The target is the SseB protein N-terminal domain-containing protein.

Target sequence: MGEFRRSEVRVPVEDDSVVSVEAGGIRWLFAFTDDAALARFAEARGETLDERVLVYGAWLLDRVIPRVGGPVGIAVDAGSATGMALPPAAGIVPDSAVAVAVPVAVEGTGVRGAGA

Starting antibody Fv, numbered sequentially along each chain: VH: EVQLVESGGVVVQPGGSLRLSCAASGFTLSIYDGSWVRQAPGKGLEWVSLILSDGDEIYYADSVKGRFTISRDNSKNSLYLQMSSLRAEDTALYYCASDNRGDDGYPTMDLSVWGKGTTVTVSS VL: DIQMTQSPSSLSASVGDRVTITCQASQVIMKFLNWYQQKPGKAPKLLIYDASNLHTGVPSRFSGSGSGTDFTFTISSLQPEDIATYYCQQTVYGPATFGPGTKVDIK

In silico complex, binder last:
């Protein structure tokens, strides 16, 4: 939570938008703590994610997510054993992105408890 | 009504130190992000530093990292910039700015409230 | 750091003219771009946020468009009070870099 906010993460982009998937009524964004994690994710999907941007975690949460609309979560280091999900829950994501239920939708990641 | 007022700008020698102050009135500064932006004589705007309202996360431009420190005192509704190891290229008009664009309290980094600036001159 | 460029660096136009300023980012910034007006001797003033949204109280002759790396700011009918320098700023990556500015004068 606080550690994520102060970190710079790689966010894949395509056609001037962040890469996302929708699962269970939740829009999932992807964030990677280093280039190796992004590369492993791209390889596992058989994709080339050529474009990415470095953003502070706080800026992703506070600026990007409110403009996406609907319930939004972040899959951090998806496809890695140390990966985690930031679910669309109060205290984790902005209020505009909170969902009624918080299922874990990202493979290889666990749901962390409510954060500051 | 909503206002930011900077103070503390003076002439200072290279290598010197200086603290700038920014007092907010008409709104609670700590709800919003606080920023310092500077403008050298005849030049454009340069972002200097940001302190977020949530978590007090702090960011600096590379040109000032390790030399400048932003801080906030909520009891005085004020933002500060402590400058040290000053150089000639730090000569500028220093603005305080805030993203008080609305009442929802989300940080936006859209600098909607600006002070009139305080001048720092670094010369021998 | 993300570099921002603006074109032109300066221009002169007549009252009533359509004025167009462009801003380009060195990396994709999506729509996170603001435009500011700075009149001589005054503090900057936010005009447009998120590429195309007018800030409260800004006249409708001002507009913005674009996403990705290429952005346009337009004054549909230049007025005498629009003499100023105009700055773009990206607001998604730290540091939140300003463009170098475009000076607009009246002929």
């Amino acid at each position: 939570m606080g550690e994520f906010r102060r970190s710079e993460v790689r966010v894949p982009v395509e056609d001037d938008s962040v890469v996302s998937v929708e699962a269970g009524g939740i829009r999932w964004l992807f964030a990677f703590t280093d280039d190796a994690a992004l590369a492993r994710f791209a390889e596992a999907r058989g994709e080339t994610l050529d474009e990415r941007v470095l953003v502070y975690g706080a800026w992703l949460l506070d600026r990007v997510i409110p403009r996406v609309g609907g319930p939004v979560g972040i899959a951090v280091d998806a496809g890695s054993a140390t990966g985690m999900a930031l679910p669309p829950a109060a205290g984790i994501v902005p209020d505009s992105a909170v969902a009624v239920a918080v299922p874990v939708a990202v493979e290889g990641t666990g749901v962390r408890g409510a954060g500051a | 009504e909503v206002q930011l007022v900077e103070s503390g700008g003076v002439v200072v020698q290279p290598g010197g130190s200086l603290r700038l102050s920014c007092a907010a009135s008409g709104f609670t500064l700590s709800i919003y992000d606080g920023s310092w932006v500077r403008q050298a004589p005849g030049k454009g705007l340069e972002w200097v530093s940001l302190i977020l309202s949530d978590g007090d996360e702090i960011y600096y431009a590379d040109s000032v990292k390790g030399r400048f420190t932003i801080s906030r005192d909520n009891s005085k509704n004020s933002l500060y910039l402590q400058m040290s190891s000053l150089r000639a290229e730090d000569t500028a008009l220093y603005y305080c700015a805030s993203d008080n664009r609305g009442d929802d309290g989300y940080p936006t980094m859209d600098l909607s409230v600006w002070g009139k600036g305080t001048t720092v001159t670094v010369s021998s | 750091d993300i570099q921002m460029t603006q074109s032109p660096s300066s221009l002169s136009a007549s009252v009533g003219d359509r004025v167009t300023i462009t801003c380009q980012a060195s990396q994709v910034i999506m729509k996170f771009l603001n435009w500011y007006q700075q009149k001589p001797g005054k503090a900057p003033k936010l005009l447009i946020y998120d590429a195309s949204n007018l800030h409260t109280g800004v006249p409708s002759r001002f507009s913005g468009s674009g996403s990705g790396t290429d952005f346009t700011f337009t004054i549909s009918s230049l007025q005498p009070e629009d003499i100023a320098t105009y700055y773009c700023q990206q607001t998604v990556y730290g540091p939140a870099t300003f463009g170098p500015g475009t000076k607009v004068d009246i002929k």

Every structure and binding outcome here is computed, not measured.

## Trial 1: D110N, T91G, G94L

Heavy-chain D110N joins light-chain T91G and G94L. Originally, Asp110 forms a salt bridge with target Arg63, Thr91 hydrogen-bonds to that arginine, and Gly94 grazes target Tyr56 and Trp59. With these substitutions in place, predicted engagement is far worse than for the starting design, which remains the running best. No reliable binding geometry emerges. Weaker pairing with Arg63 or crowding at position 94 could be responsible.

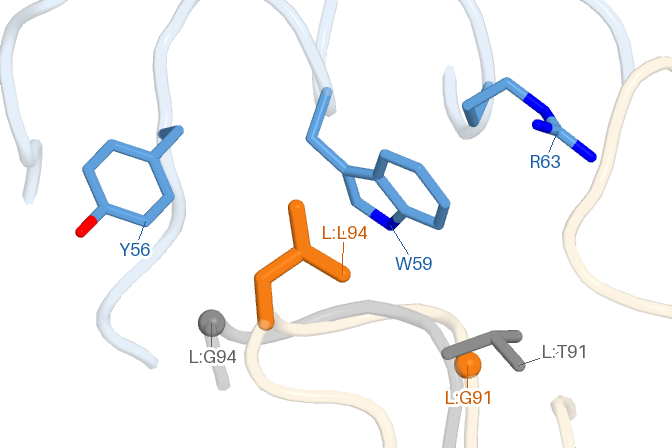
Light-chain T91G and G94L beside target Tyr56, Trp59 and Arg63, with old side chains gray, new ones orange and target residues blue. Dashes in these pictures mark polar contacts in a single prediction; the text counts only contacts that most of the models share.

## Trial 2: E57D, Y59K, D50N

Heavy-chain E57D and Y59K accompany light-chain D50N. Glu57 pairs with target Arg5, Tyr59 rests against target Tyr56 and Trp59, and Asp50 pairs with target Arg63 and Arg67. In silico, the combination should lower affinity sharply. The variant cannot be placed with confidence, perhaps because it sacrifices both an aromatic surface and a complementary charge.

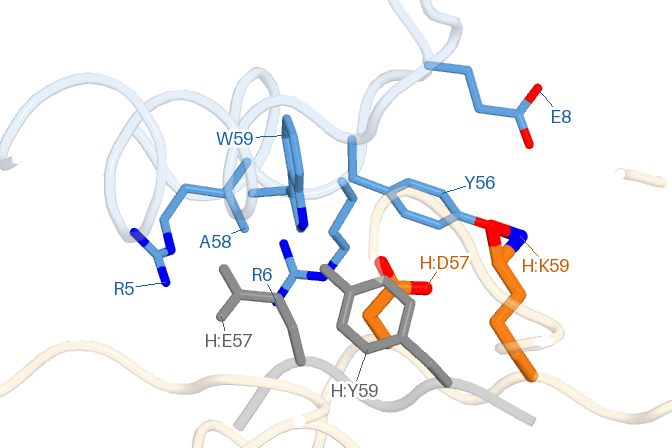
Heavy-chain Y59K and E57D with target Arg5, Tyr56 and Trp59.

## Trial 3: E57D, M109L, T91V

Heavy-chain E57D returns with heavy-chain M109L and light-chain T91V. Glu57 contacts target Arg5, Met109 lies against target Trp59 and Arg63, and Thr91 bonds to Arg63. Against the running best, this set likely ties on binding, and it is not kept. Asp57 preserves the salt bridge and Leu109 the packing, while Val91 trades the Arg63 bonds for a backbone hydrogen bond to Trp59. Similar chemistry apparently suffices.

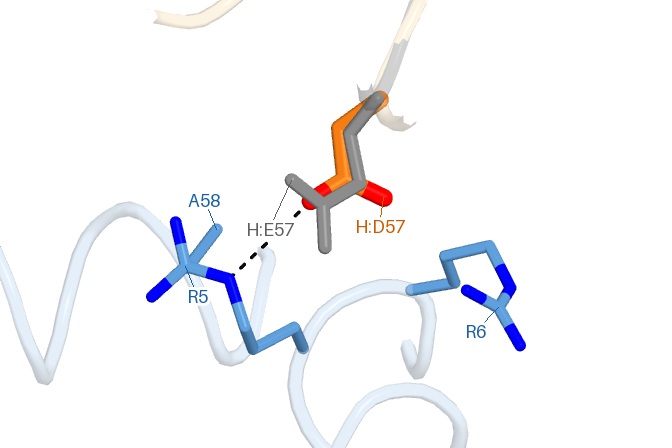
Heavy-chain E57D with target Arg5, Arg6 and Ala58.

## Trial 4: G94D

Light-chain G94D replaces the glycine that skims target Tyr56 and Trp59. The variant's predicted affinity is far lower than that of the running best. No dependable complex is modelled. A carboxylate may be costly to bury beside these rings, or the loop may need glycine's backbone freedom.

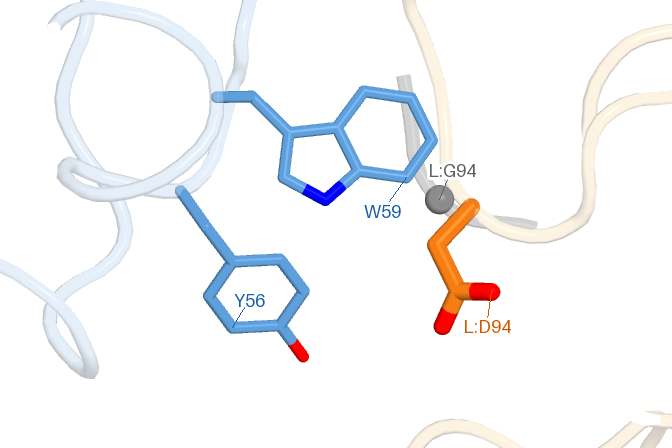
Light-chain G94D with target Tyr56 and Trp59.

## Trial 5: M30L

Light-chain M30L changes a CDR-L1 methionine that leans on target Val18. With M30L in place, the target is predicted to be engaged better, and the variant becomes the running best. Leu30 contacts target Val13 and Ser17 instead. Still hydrophobic but less flexible, leucine may settle more readily against this patch.

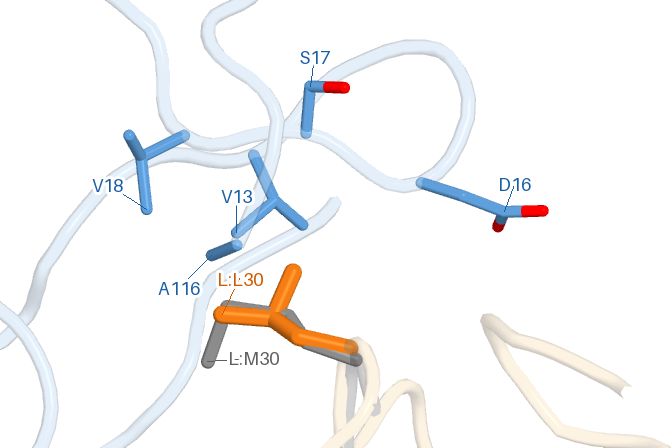
Light-chain M30L with target Val13, Ser17 and Val18.

## Trial 6: V28A, F32Y, Y93T

The light chain takes V28A, F32Y and Y93T. Val28 brushes target Val13, Glu51 and Val53; Phe32 covers target Arg63, Val64 and Arg67; Tyr93 meets target Val53 and Leu54. In silico, these changes should greatly lower affinity.

Ala28 remains peripheral, Thr93 touches target Val55, and Tyr32 loses contact with Arg63. That arginine abandons heavy-chain Asp110 and light-chain Asp50 for heavy-chain Asp33. The rearrangement may be costly, but no single substitution can be blamed.

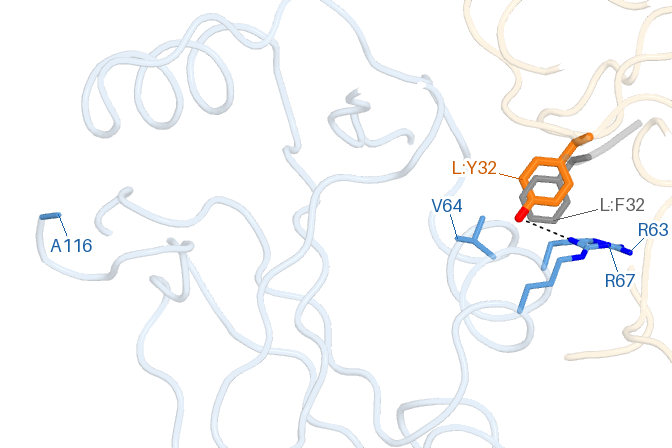
Light-chain F32Y with target Arg63, Val64 and Arg67.

## Trial 7: R101E, G94L, A96T

Heavy-chain R101E accompanies light-chain G94L and A96T. Arg101 sits near the like charge of target Arg67, Gly94 grazes target Tyr56 and Trp59, and Ala96 just reaches Trp59. Against the running best, the trio likely loses on binding. Leu94 presses against both rings, while Glu101 and Thr96 make no lasting target contact. Any relief of charge repulsion is perhaps outweighed by added bulk in CDR-L3.

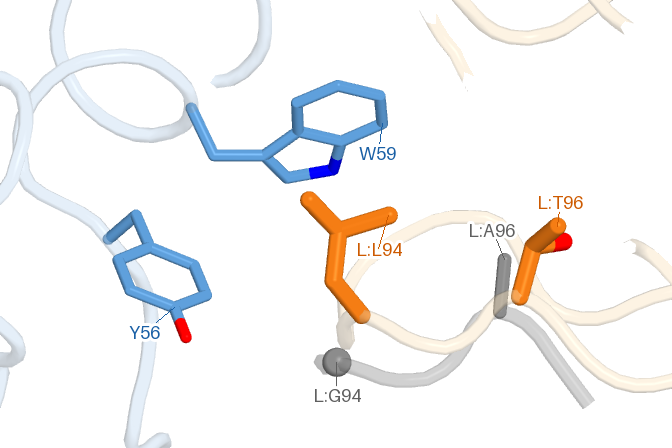
Light-chain G94L and A96T with target Tyr56 and Trp59.

## Trial 8: D110T, F32I, Y93Q

Heavy-chain D110T removes a salt-bridge partner of target Arg63. Light-chain F32I replaces the ring over target Arg63, Val64 and Arg67, and light-chain Y93Q the ring against target Val53 and Leu54. Modelled affinity appears lower than that of the running best.

Thr110 has no stable contact, and Ile32 retains only Arg67. Gln93 hydrogen-bonds to the Leu54 backbone and touches target Val55. Losses around Arg63, which also parts from light-chain Asp50, plausibly outweigh that new bond.

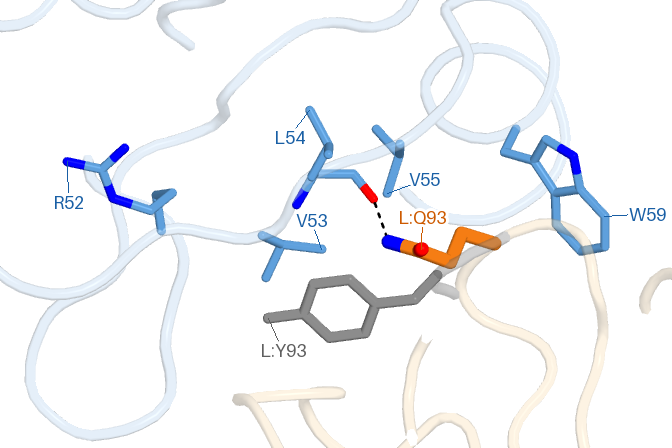
Light-chain Y93Q with target Val53, Leu54 and Val55.

## Trial 9: V92L

Light-chain V92L enlarges a valine in light contact with target Leu54, Val55, Trp59 and Val64. With V92L in place, computed engagement is worse than for the running best. Leu92 sits against target Val53 and Val55, but target Arg63 again exchanges heavy-chain Asp110 and light-chain Asp50 for heavy-chain Asp33. Closer local packing may come at the price of shifting the wider interface.

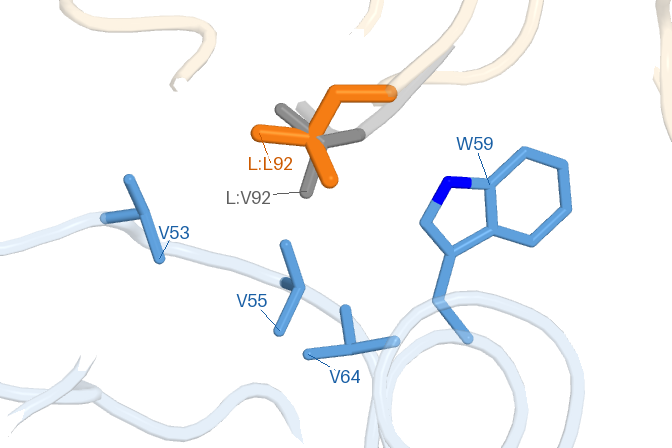
Light-chain V92L with target Val53, Val55, Trp59 and Val64.

## Trial 10: T91K

Light-chain T91K replaces the threonine hydrogen-bonded to target Arg63. In silico, it should lower affinity. Lys91 loses those bonds and approaches target Arg67, while Arg63 makes the same switch of aspartate partners. A long, positive side chain probably suits this arginine-bearing helix poorly.

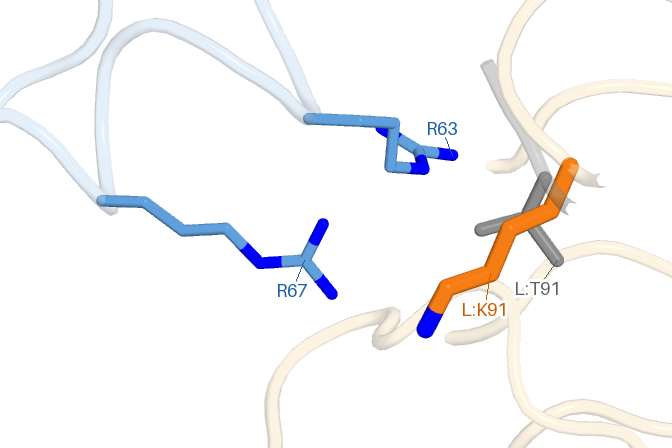
Light-chain T91K with target Arg63 and Arg67.

## Trial 11: Y93N

Light-chain Y93N exchanges the ring lying on target Val53 and Leu54 for a small amide. Against the running best, it likely wins on binding by a wide predicted margin, and it is carried forward with M30L.

Asn93 hydrogen-bonds to target Glu8 and to the backbone of target Leu54 and Tyr56, while nestling against Val55 and Tyr56 on that strand. An amide both donates and accepts hydrogen bonds, so it probably satisfies the strand's backbone in a way tyrosine cannot.

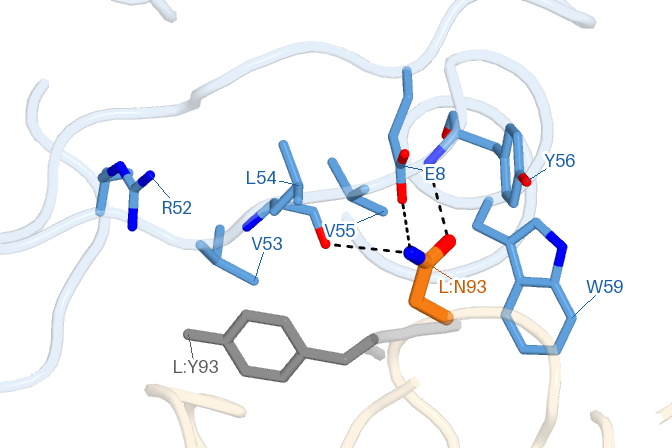
Light-chain Y93N with target Glu8, Leu54, Val55 and Tyr56.

## Trial 12: A96S

Light-chain A96S adds a hydroxyl to the alanine at the edge of target Trp59. The variant's expected affinity is lower than that of the running best. Ser96 holds no steady contact, and heavy-chain Tyr106 separates from the target's own Ser96. A polar group without a partner may be unfavorable beside the tryptophan.

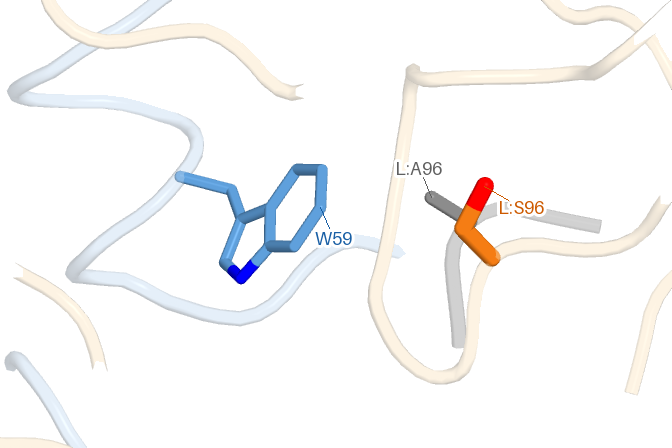
Light-chain A96S with target Trp59.

## Trial 13: D54I, K31G, V92L

Heavy-chain D54I joins light-chain K31G and V92L. Asp54 makes a backbone hydrogen bond to target Arg5 but lies near the like-charged target Asp62. Lys31 has no persistent contact, and Val92 now rests on target Val53. With these substitutions in place, predicted engagement is better, and all three enter the running best.

Ile54 grazes Arg5 and Asp62, Gly31 grazes target Asp16 and Arg67, and Leu92 spans target Val53 and Val55. Light-chain Gln27 and Val28 also gain contact with Val53, although heavy-chain Asp110 loses its salt bridge. Reduced repulsion and broader strand packing may explain the gain. V92L was unfavorable alone, so either its context matters or its companions offset it.

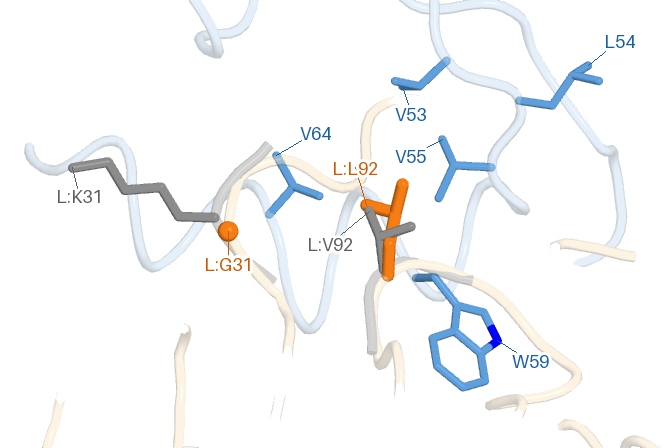
Light-chain V92L and K31G with target Val53, Val55 and Trp59.

## Trial 14: I54V

Heavy-chain I54V shortens the isoleucine that brushes target Arg5 and Asp62. In silico, it should leave affinity about the same, so Ile54 stays. Val54 makes a backbone hydrogen bond to Arg5 and leans on Asp62, suggesting that either uncharged, branched side chain serves.

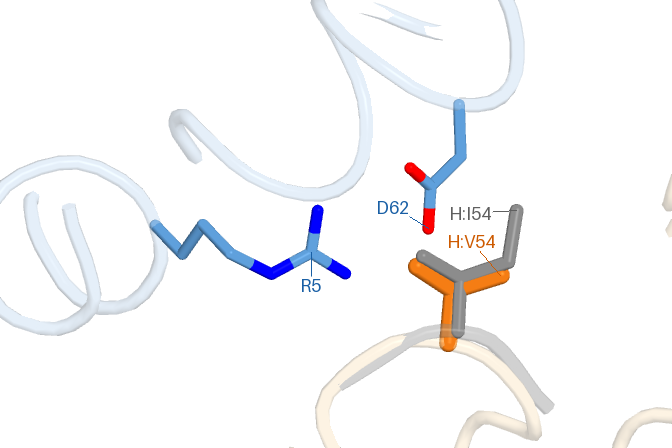
Heavy-chain I54V with target Arg5 and Asp62.

## Trial 15: E57Y, L30H, G94V

Heavy-chain E57Y accompanies light-chain L30H and G94V. Glu57 pairs with target Arg5 and touches target Ala58, Leu30 meets target Ser17, and Gly94 skims target Tyr56 and Trp59. Against the running best, this set likely loses heavily on predicted binding. There is no trustworthy complex to explain why, though the missing charge and bulk at position 94 are plausible causes.

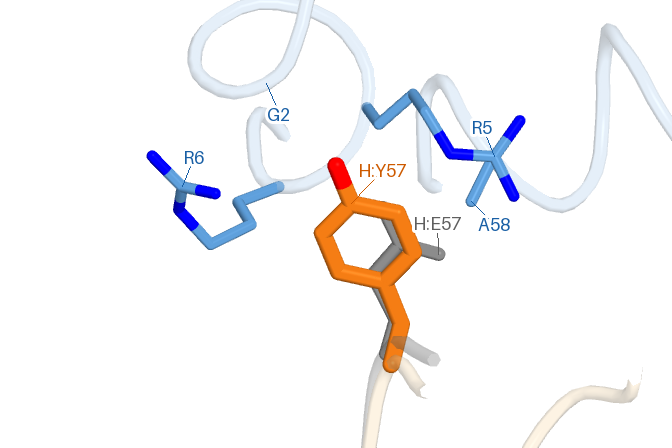
Heavy-chain E57Y, laid onto the earlier design's pose, with target Arg5, Arg6 and Ala58.

## What the predictions favor

The overall best comes from trial 13 and is predicted to bind far better than the start. It carries heavy-chain D54I and light-chain M30L, K31G, V92L and Y93N.

Final sequence: VH: EVQLVESGGVVVQPGGSLRLSCAASGFTLSIYDGSWVRQAPGKGLEWVSLILSIGDEIYYADSVKGRFTISRDNSKNSLYLQMSSLRAEDTALYYCASDNRGDDGYPTMDLSVWGKGTTVTVSS VL: DIQMTQSPSSLSASVGDRVTITCQASQVILGFLNWYQQKPGKAPKLLIYDASNLHTGVPSRFSGSGSGTDFTFTISSLQPEDIATYYCQQTLNGPATFGPGTKVDIK

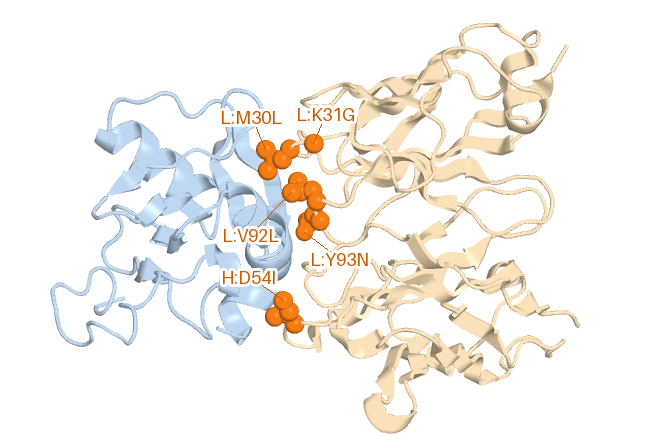
The final complex, with the target pale blue, the binder pale orange and side chains that differ from the start as orange spheres.

Along the target strand from Val53 to Tyr56, the predictions favor a short hydrogen-bonding amide, light-chain Asn93, with nonpolar packing beside it. Near target Ser17, they prefer leucine to methionine at light-chain position 30.

Target Trp59 is met by hydrophobic and aromatic side chains: heavy-chain Leu50, Tyr59 and Met109. The favored design answers the target's arginines with acids, heavy-chain Glu57 for Arg5 and light-chain Asp50 for Arg67, while light-chain Phe32 and Thr91 offer Arg63 a ring and hydrogen bonds. Most of these positions are varied only in combination, if at all, so their individual weights are uncertain.

In the light chain, the predictions argue against lysine at 91, a hydroxyl at 96, and replacing Gly94, since every variant lacking that glycine fares worse.